# Side-chain replacements in a minibinder against a Streptomyces carrier domain-containing protein

The target is a carrier domain-containing protein from Streptomyces.

Target sequence: MTSPVQTVREFILGRNPQLGQVPDDLDLIDSRAINSLAFVEFIFLLEEITGEAIDPEDVNLDDFRTVKAIEARFFEQKAAR

Starting binder sequence: SEKYEKIIIQLKRLLRKVKRLAKKNGGKNKKIKFLLKLLEKGLEEAIEEVKENPDNGPFVYEIVDKIERFIDRIEQLQ

Backbone model:
């Protein structure tokens, strides 16, 4: 029962147990739910989930600001190849 | 002890490479500049964490290869 979005939430919760849950509109950057080291690990997590390499040239900070943005950028624009 | 010293050596090697790439980029590609800044800060934090809490070394070691591959991808773009 684990969707890609739920996997992302669990990663965030594991590093921020004080949150209890991760709303889709929580600003992960301003709340500091993702710090610099976690961000590097998060990029690799997204590669594992999508099965596609993330090109550093395609990375935009706003794509990671909320769970909703992450879903729209990485999970709804699926590249089946 | 010797394992953690090797981890710190690897992290410092990666940090030096990130700093060199940031200098080579010179701010021309703003996305690459931002990514290199995040990697620099993340590597500095990782080095300090291993020094203060050596038991965290295996966790940091596990991500070294992933960080190096990401750095290599950035290098190829420059």
């Amino acid at each position: 029962m684990t969707s890609p979005v739920q996997t992302v939430r669990e990663f965030i919760l594991g590093r921020n147990p004080q949150l209890g849950q991760v709303p889709d509109d929580l600003d992960l950057i301003d709340s500091r739910a993702i710090n610099s080291l976690a961000f590097v690990e998060f990029i690799f997590l997204l590669e594992e989930i999508t099965g596609e390499a993330i090109d550093p040239e395609d990375v935009n900070l706003d794509d990671f600001r909320t769970v909703k943005a992450i879903e729209a950028r990485f999970f709804e624009q699926k590249a089946a190849r | 002890s010797e394992k953690y010293e090797k981890i710190i050596i690897q992290l410092k090697r990666l940090l030096r490479k990130v700093k060199r790439l940031a200098k080579k980029n010179g701010g021309k590609n703003k996305k690459i500049k931002f990514l290199l800044k995040l990697l620099e800060k993340g590597l500095e934090e990782a080095i300090e964490e291993v020094k203060e809490n050596p038991d965290n070394g295996p966790f940091v070691y596990e991500i070294v290869d992933k960080i190096e591959r990401f750095i290599d991808r950035i290098e190829q773009l420059q």

Every structure and every change in binding described here is predicted, not measured.

## G42M and I74F

Does the G42M, I74F variant bind the target more tightly than the starting design? No, predicted binding is weaker.

Binder G42, in helix 2, only grazes target S36 and L37, while binder I74, in helix 3, rests against target P56. With both enlarged, the binder cannot be placed reliably on the target. Crowding is plausible, but either replacement could be responsible. The starting design remains the running best.

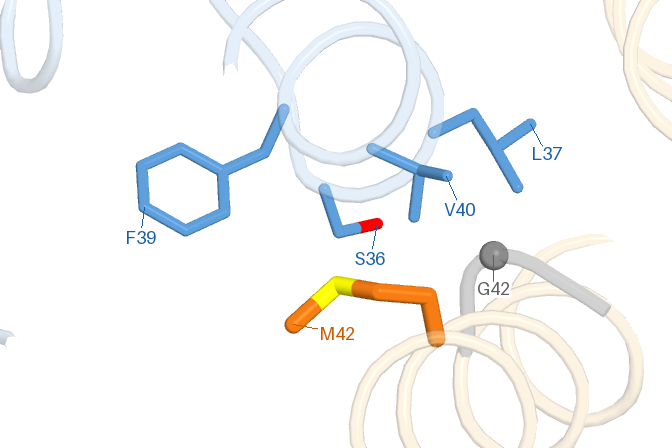
G42M, with the old residue in gray, the new one in orange, and target S36, L37, F39 and V40 in blue. Each close-up shows one of several predicted models, with close polar atoms joined by dashes; the text follows the consensus of the predictions, so the two can differ.

## F70Y

Is F70Y a gain or a loss for binding? Seemingly neither, as the prediction is about the same.

In helix 3, binder F70 lies against target I43, F44 and P56. Tyrosine keeps the aromatic ring and these partners and also reaches target V40, while binder K31 gains a hydrogen bond to the backbone of target E57. This nonpolar patch appears to tolerate the added hydroxyl without rewarding it, and F70 stays.

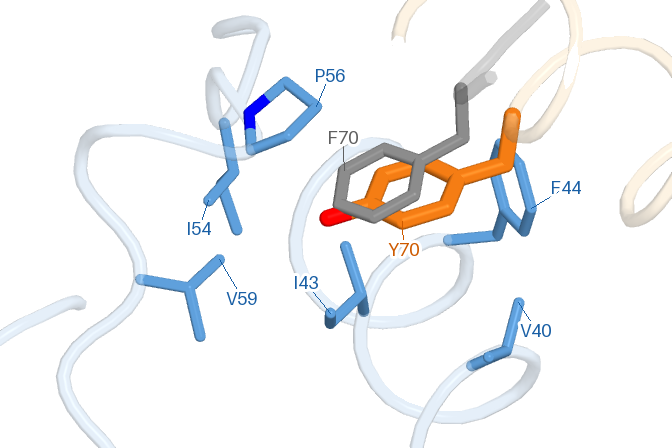
F70Y beside target V40, I43, F44 and P56.

## L39M and E45S

What should we expect from L39M with E45S? Predicted binding is comparable to that of the running best.

Both positions lie in helix 2. Methionine, nonpolar like leucine, maintains the contact with target V40. Binder E45 only brushes target S36 and L37 in this design, so a serine with no lasting contact may have little to lose. Binder R69 picks up target F44 as binder K41 leaves target S36. Neither replacement is kept.

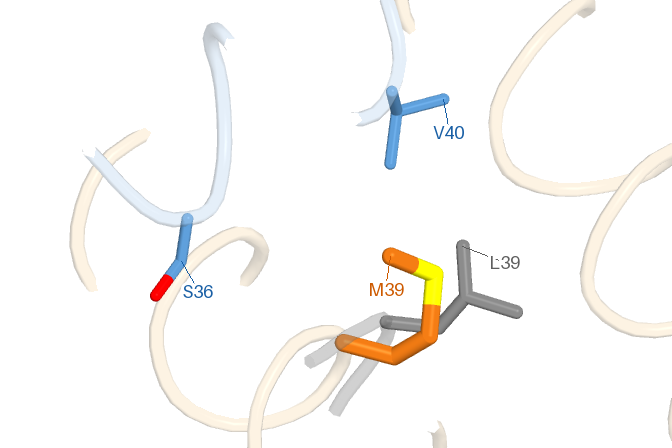
L39M near target S36 and V40.

## G42A

Consider G42A: does it raise, lower or preserve binding? It raises predicted binding by a large margin.

Where glycine hardly reaches the target, alanine's methyl group nestles against target S36, L37 and V40. Nearby, binder L38 meets target V40, and binder E45 and K31 form hydrogen bonds to target N35 and the V59 backbone, respectively, though binder K41 loses target S36. The methyl probably fills a small gap, and alanine also favors a helix more than glycine does. This variant becomes the running best.

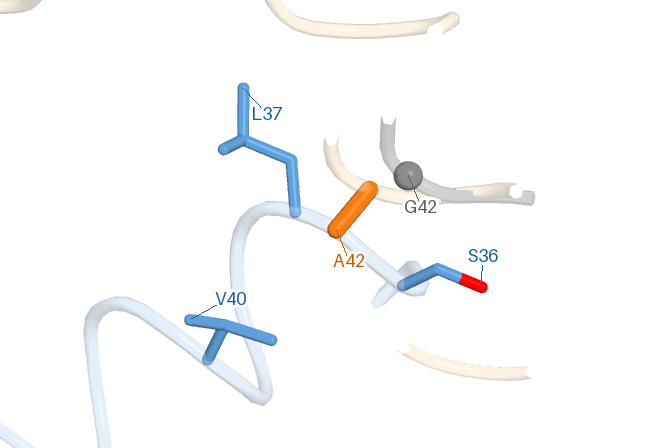
G42A with target S36, L37 and V40.

## A42F and K66L

Would A42F with K66L make a better binder? No, it is predicted to be a far poorer one.

Binder A42 fits against target S36, L37 and V40, and binder K66, in helix 3, lies along target F44. After the replacements, no dependable bound arrangement emerges. A phenyl ring is probably too large for a space that suits a methyl, although K66L may share the blame. Both are dropped.

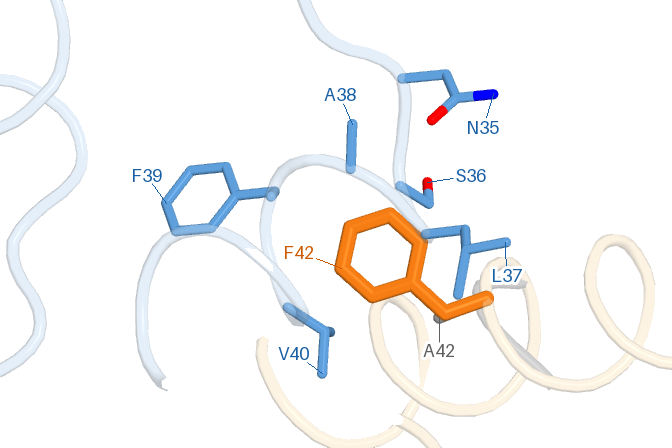
A42F laid onto the earlier design's pose, with target N35 through V40.

## A42I and F59Y

Which binds more strongly, the A42I, F59Y variant or the running best? The running best, by a wide predicted margin.

Isoleucine retains only target S36 of alanine's partners. Binder L38 loses target S36 and V40, and binder E45 moves its hydrogen bond from target N35 to S36. In helix 3, Y59 only skims target E41, as F59 does, and a new salt bridge from binder K66 to that glutamate does not rescue the variant. The branched isoleucine plausibly wedges the surfaces apart, though it is not tested alone.

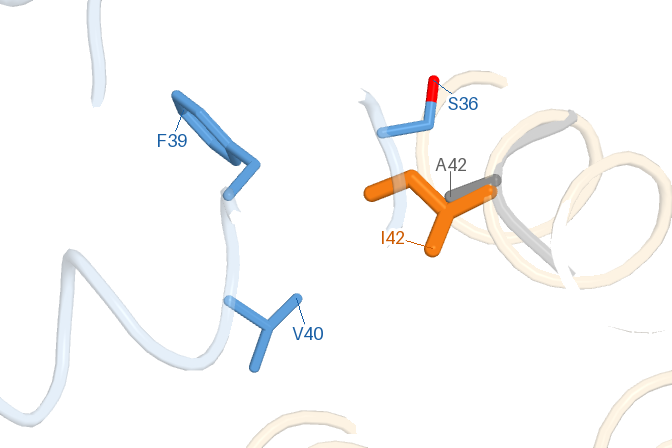
A42I with the old binder laid onto the new pose, showing target S36, F39 and V40.

## F34V and F59H

Does the F34V, F59H variant bind more tightly than the running best? No, computed binding is essentially unchanged.

In helix 2, the smaller V34 still touches target L61. Histidine turns the glancing contact of binder position 59 with target E41 into a hydrogen bond. However, binder K31 loses its bond to the target V59 backbone, and binder L38 leaves target S36 and V40. Gains and losses may cancel, and neither replacement is adopted.

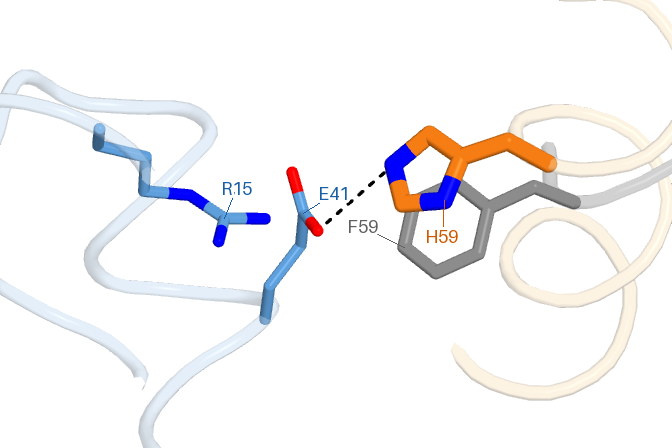
F59H near target R15 and E41.

## L38I and F70L

Would you call L38I with F70L a gain or a loss? A gain, according to the prediction.

In helix 2, L38 touches target S36, F39 and V40, whereas I38 touches only F39. Binder L70 keeps target I43 and F44 and trades P56 for V40. Binder N29 now hydrogen-bonds to target E57, and binder I32 meets target P56 and E57, while the bonds to target V59 and N35 disappear. The reshaped nonpolar side chains may let the helices settle more snugly, but neither can claim the credit alone. Both enter the running best.

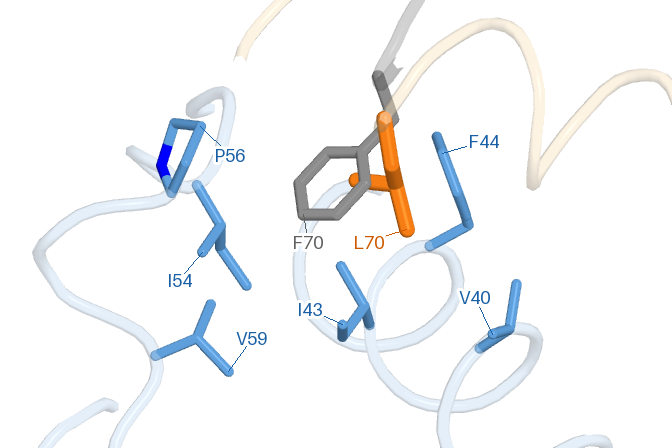
F70L among target V40, I43, F44 and P56.

## I32Y and R73V

How is I32Y with R73V expected to fare? Predicted binding is greatly impaired.

In helix 3, binder R73 forms a salt bridge with target E47, hydrogen-bonds to the target I54 backbone and leans on target P56. Short, uncharged valine keeps only the proline contact. In helix 2, Y32 retains target P56 and E57 and adds a hydrogen bond to E57, while binder N29 loses its own. Losing arginine's polar contacts is the likelier cause, though the pair cannot be separated. The running best stands.

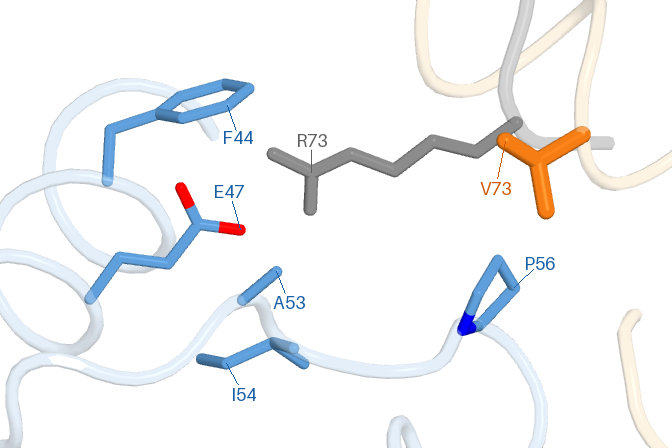
R73V with target E47, I54 and P56.

## N29G and I74W

Do N29G and I74W together raise, lower or preserve binding? They lower it in the prediction.

Glycine removes the hydrogen bond from binder loop residue N29 to target E57. Tryptophan, for all its bulk, touches just target P56, as I74 does. Helix 2 contacts also rearrange, with binder I32 leaving target E57 and binder K31 bonding to that residue's backbone. Either the missing amide or the bulky ring could be costly, and both replacements are set aside.

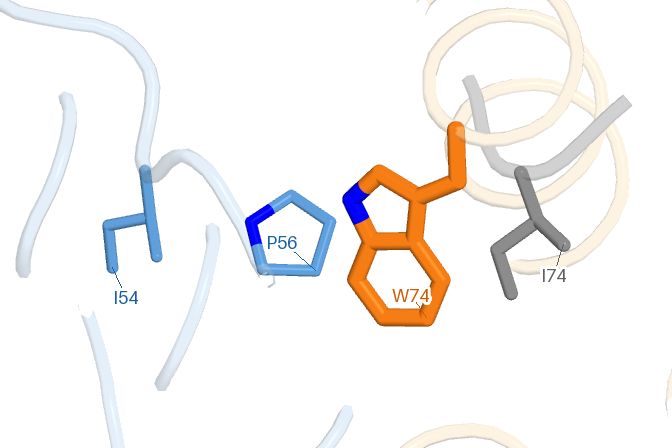
I74W beside target I54 and P56.

## E45F

Is the E45F variant a better binder than the running best? No, it is modelled as much poorer.

In the running best, binder E45 lies against target N35, S36 and L37 and hydrogen-bonds to the backbone of the latter two. Phenylalanine touches the same residues but cannot make those bonds, and binder F34 also loses target F39. A carboxylate suits exposed backbone NH groups, which a ring would probably cover without satisfying. E45 stays. Its earlier replacement by serine, which appears harmless, comes before these bonds form.

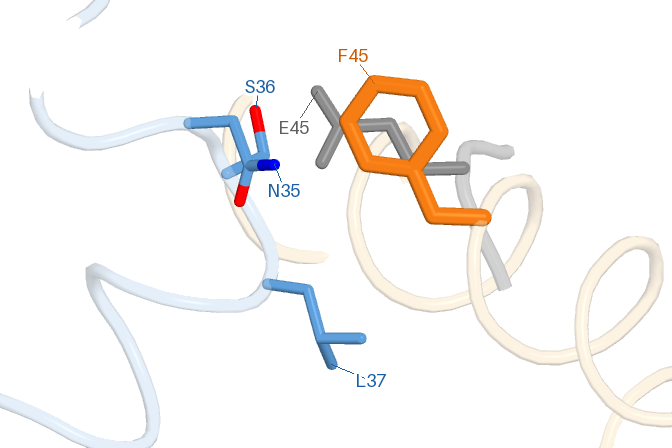
E45F with target N35, S36 and L37.

## I32V and L70N

How does I32V with L70N rank against the running best? The two look equivalent in predicted binding.

The shorter V32 loses target P56 and E57. Polar N70 leaves target I43 and F44, keeps V40 and hydrogen-bonds to target E41. The binder shifts as well, and its K30 and K31 form salt bridges with target E57 and E47, respectively. These polar contacts may compensate for the lost nonpolar ones, but the variant is not carried forward.

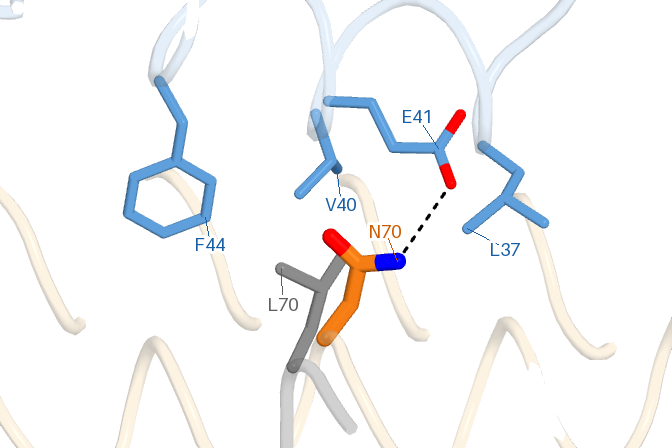
L70N with the old binder laid onto the new pose, showing target L37, V40, E41 and F44.

## I32K

Does I32K tighten binding to the target? No, binding is predicted to weaken.

Binder I32 sits against target P56 and E57. Lysine keeps only E57 and forms no salt bridge with it, despite their opposite charges. Losing the nonpolar contact with proline probably matters here because, unlike in the valine variant, no new contacts offset it. I32 is retained.

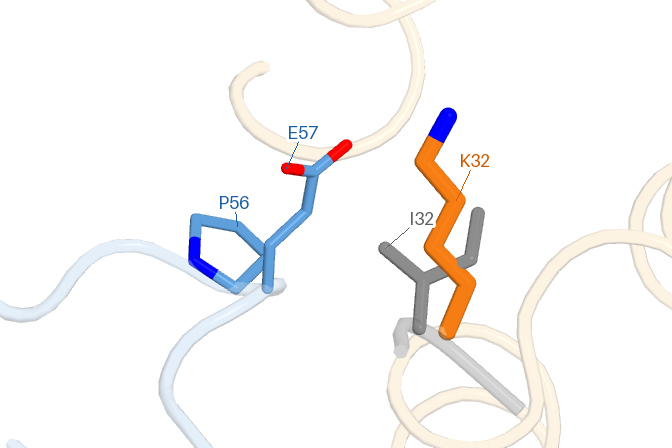
I32K next to target P56 and E57.

## F34A and R73N

Is F34A with R73N a gain or a loss? The prediction points to a large loss.

By this stage, binder F34 spreads across target F39, V59, N60 and L61, and alanine holds none of them. Binder N73 still touches target P56 but lacks arginine's salt bridge to target E47 and its bond to the I54 backbone. Each helix seems to lose an anchor, though their shares of the damage are unknown. Neither replacement is kept.

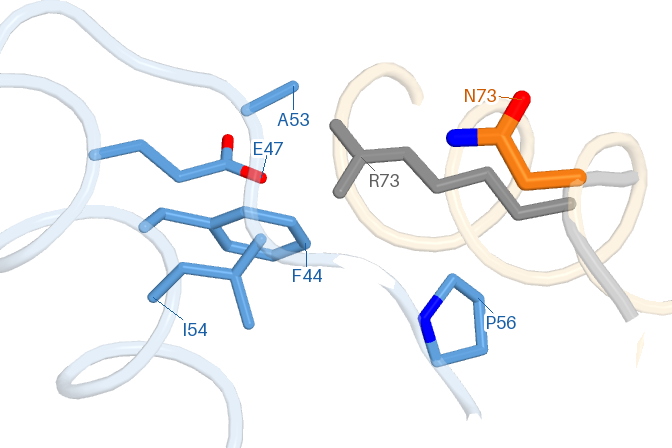
R73N with target E47, I54 and P56.

## F59Y and V64I

What outcome would you expect for F59Y with V64I? Predicted binding improves over the running best.

Binder F59 scarcely reaches target E41, whereas tyrosine rests against it and forms a hydrogen bond, a natural pairing of hydroxyl and carboxylate. Binder position 64, also in helix 3, has no lasting target contact before or after. Tyrosine offers the visible explanation, but isoleucine could help indirectly, and the earlier F59Y variant with A42I lacks this bond. Both replacements join the running best.

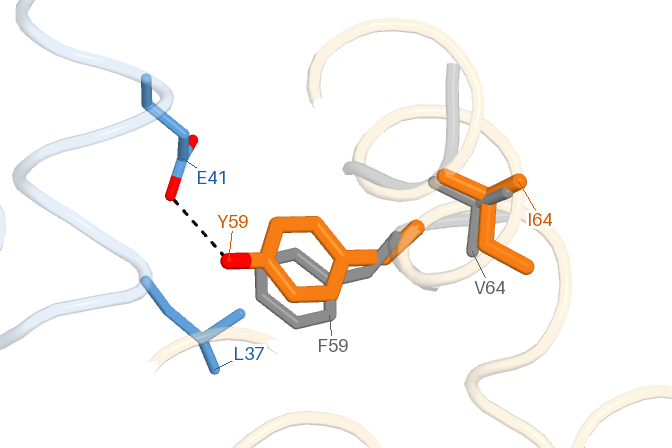
F59Y and V64I with target L37 and E41.

## K41E and I63V

Consider K41E with I63V: is binding raised, lowered or preserved? It is predicted to be preserved.

In helix 2, binder K41 only grazes target S36, while glutamate hydrogen-bonds to it. In helix 3, shortening I63 to valine keeps target L37 but gives up target E41. A small gain may balance a small loss, and the running best is unchanged.

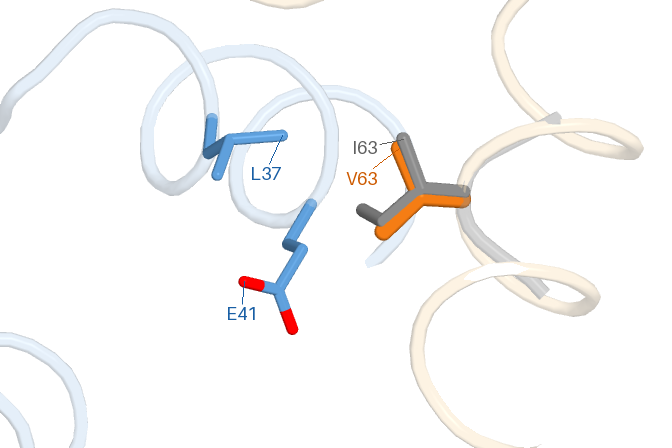
I63V beside target L37 and E41.

## K41E and D65S

Does K41E with D65S give a better binder? No, it is computed to be on par with the running best.

The new glutamate again bonds to target S36, while binder position 65, in helix 3, has no stable target contact as either residue. With I63 intact and still no benefit, the bond seems worth little, perhaps because water competes for it. Neither replacement is adopted.

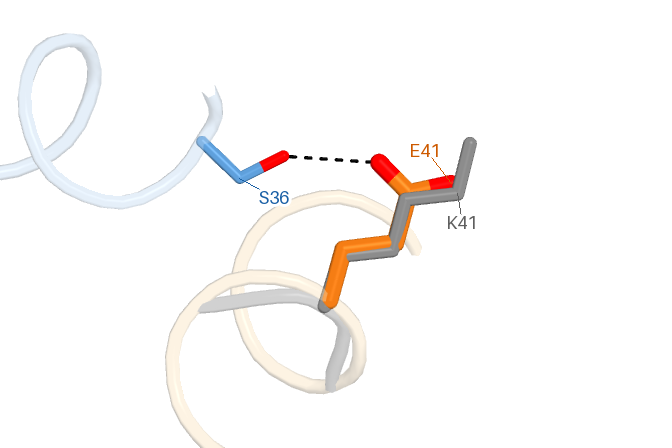
K41E near target S36.

## K37D

Which binds more strongly, K37D or the running best? Neither, since the predictions look equivalent.

Binder position 37, in helix 2, makes no persistent target contact as lysine or aspartate. That probably explains why even a charge reversal matters so little. K37 stays.

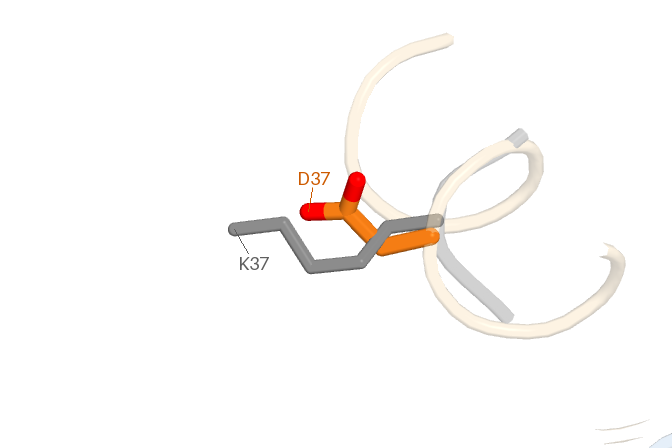
K37D, with no target residue close enough to be drawn.

## The resulting design and what the target favors

The overall best design carries L38I, G42A, F59Y, V64I and F70L. It is predicted to bind far better than the start, with a confidently modelled interface.

Final binder sequence: SEKYEKIIIQLKRLLRKVKRLAKKNGGKNKKIKFLLKILEKALEEAIEEVKENPDNGPYVYEIIDKIERLIDRIEQLQ

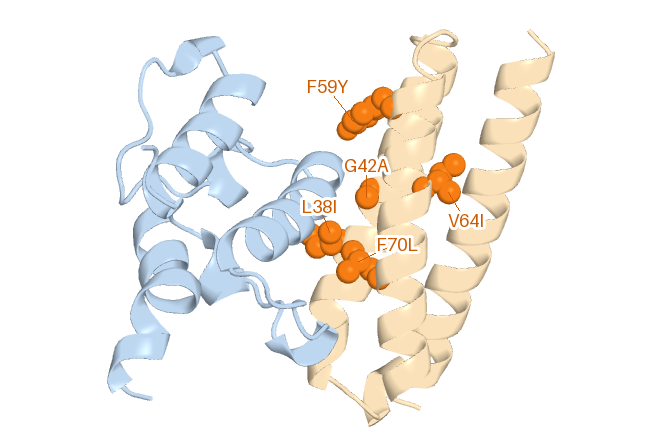
The final complex, with the target in pale blue, the binder in pale orange and side chains that differ from the start as orange spheres.

The predictions favor a close nonpolar fit along binder helices 2 and 3. The clearest preference is for alanine at binder position 42, facing target S36 and L37. Binder F34 and I38 cover target F39, binder I32, L35, I74 and L77 surround target P56, and binder I63, I67 and L70 follow target L37, V40, I43 and F44. Position 70 appears fairly tolerant.

They also favor well-placed polar groups: glutamate at binder 45 for the target S36 and L37 backbone and, on evidence from paired replacements, arginine at 73 for target E47 and tyrosine at 59 for target E41. Charge reversals at binder 37 and 41 bring no predicted benefit.

The predictions argue against phenylalanine at binder 45 and lysine at 32. Less certainly, because other replacements accompany them, they disfavor the side chains larger than alanine tried at 42, aromatic rings at 74, alanine at 34 and short, neutral residues at 73.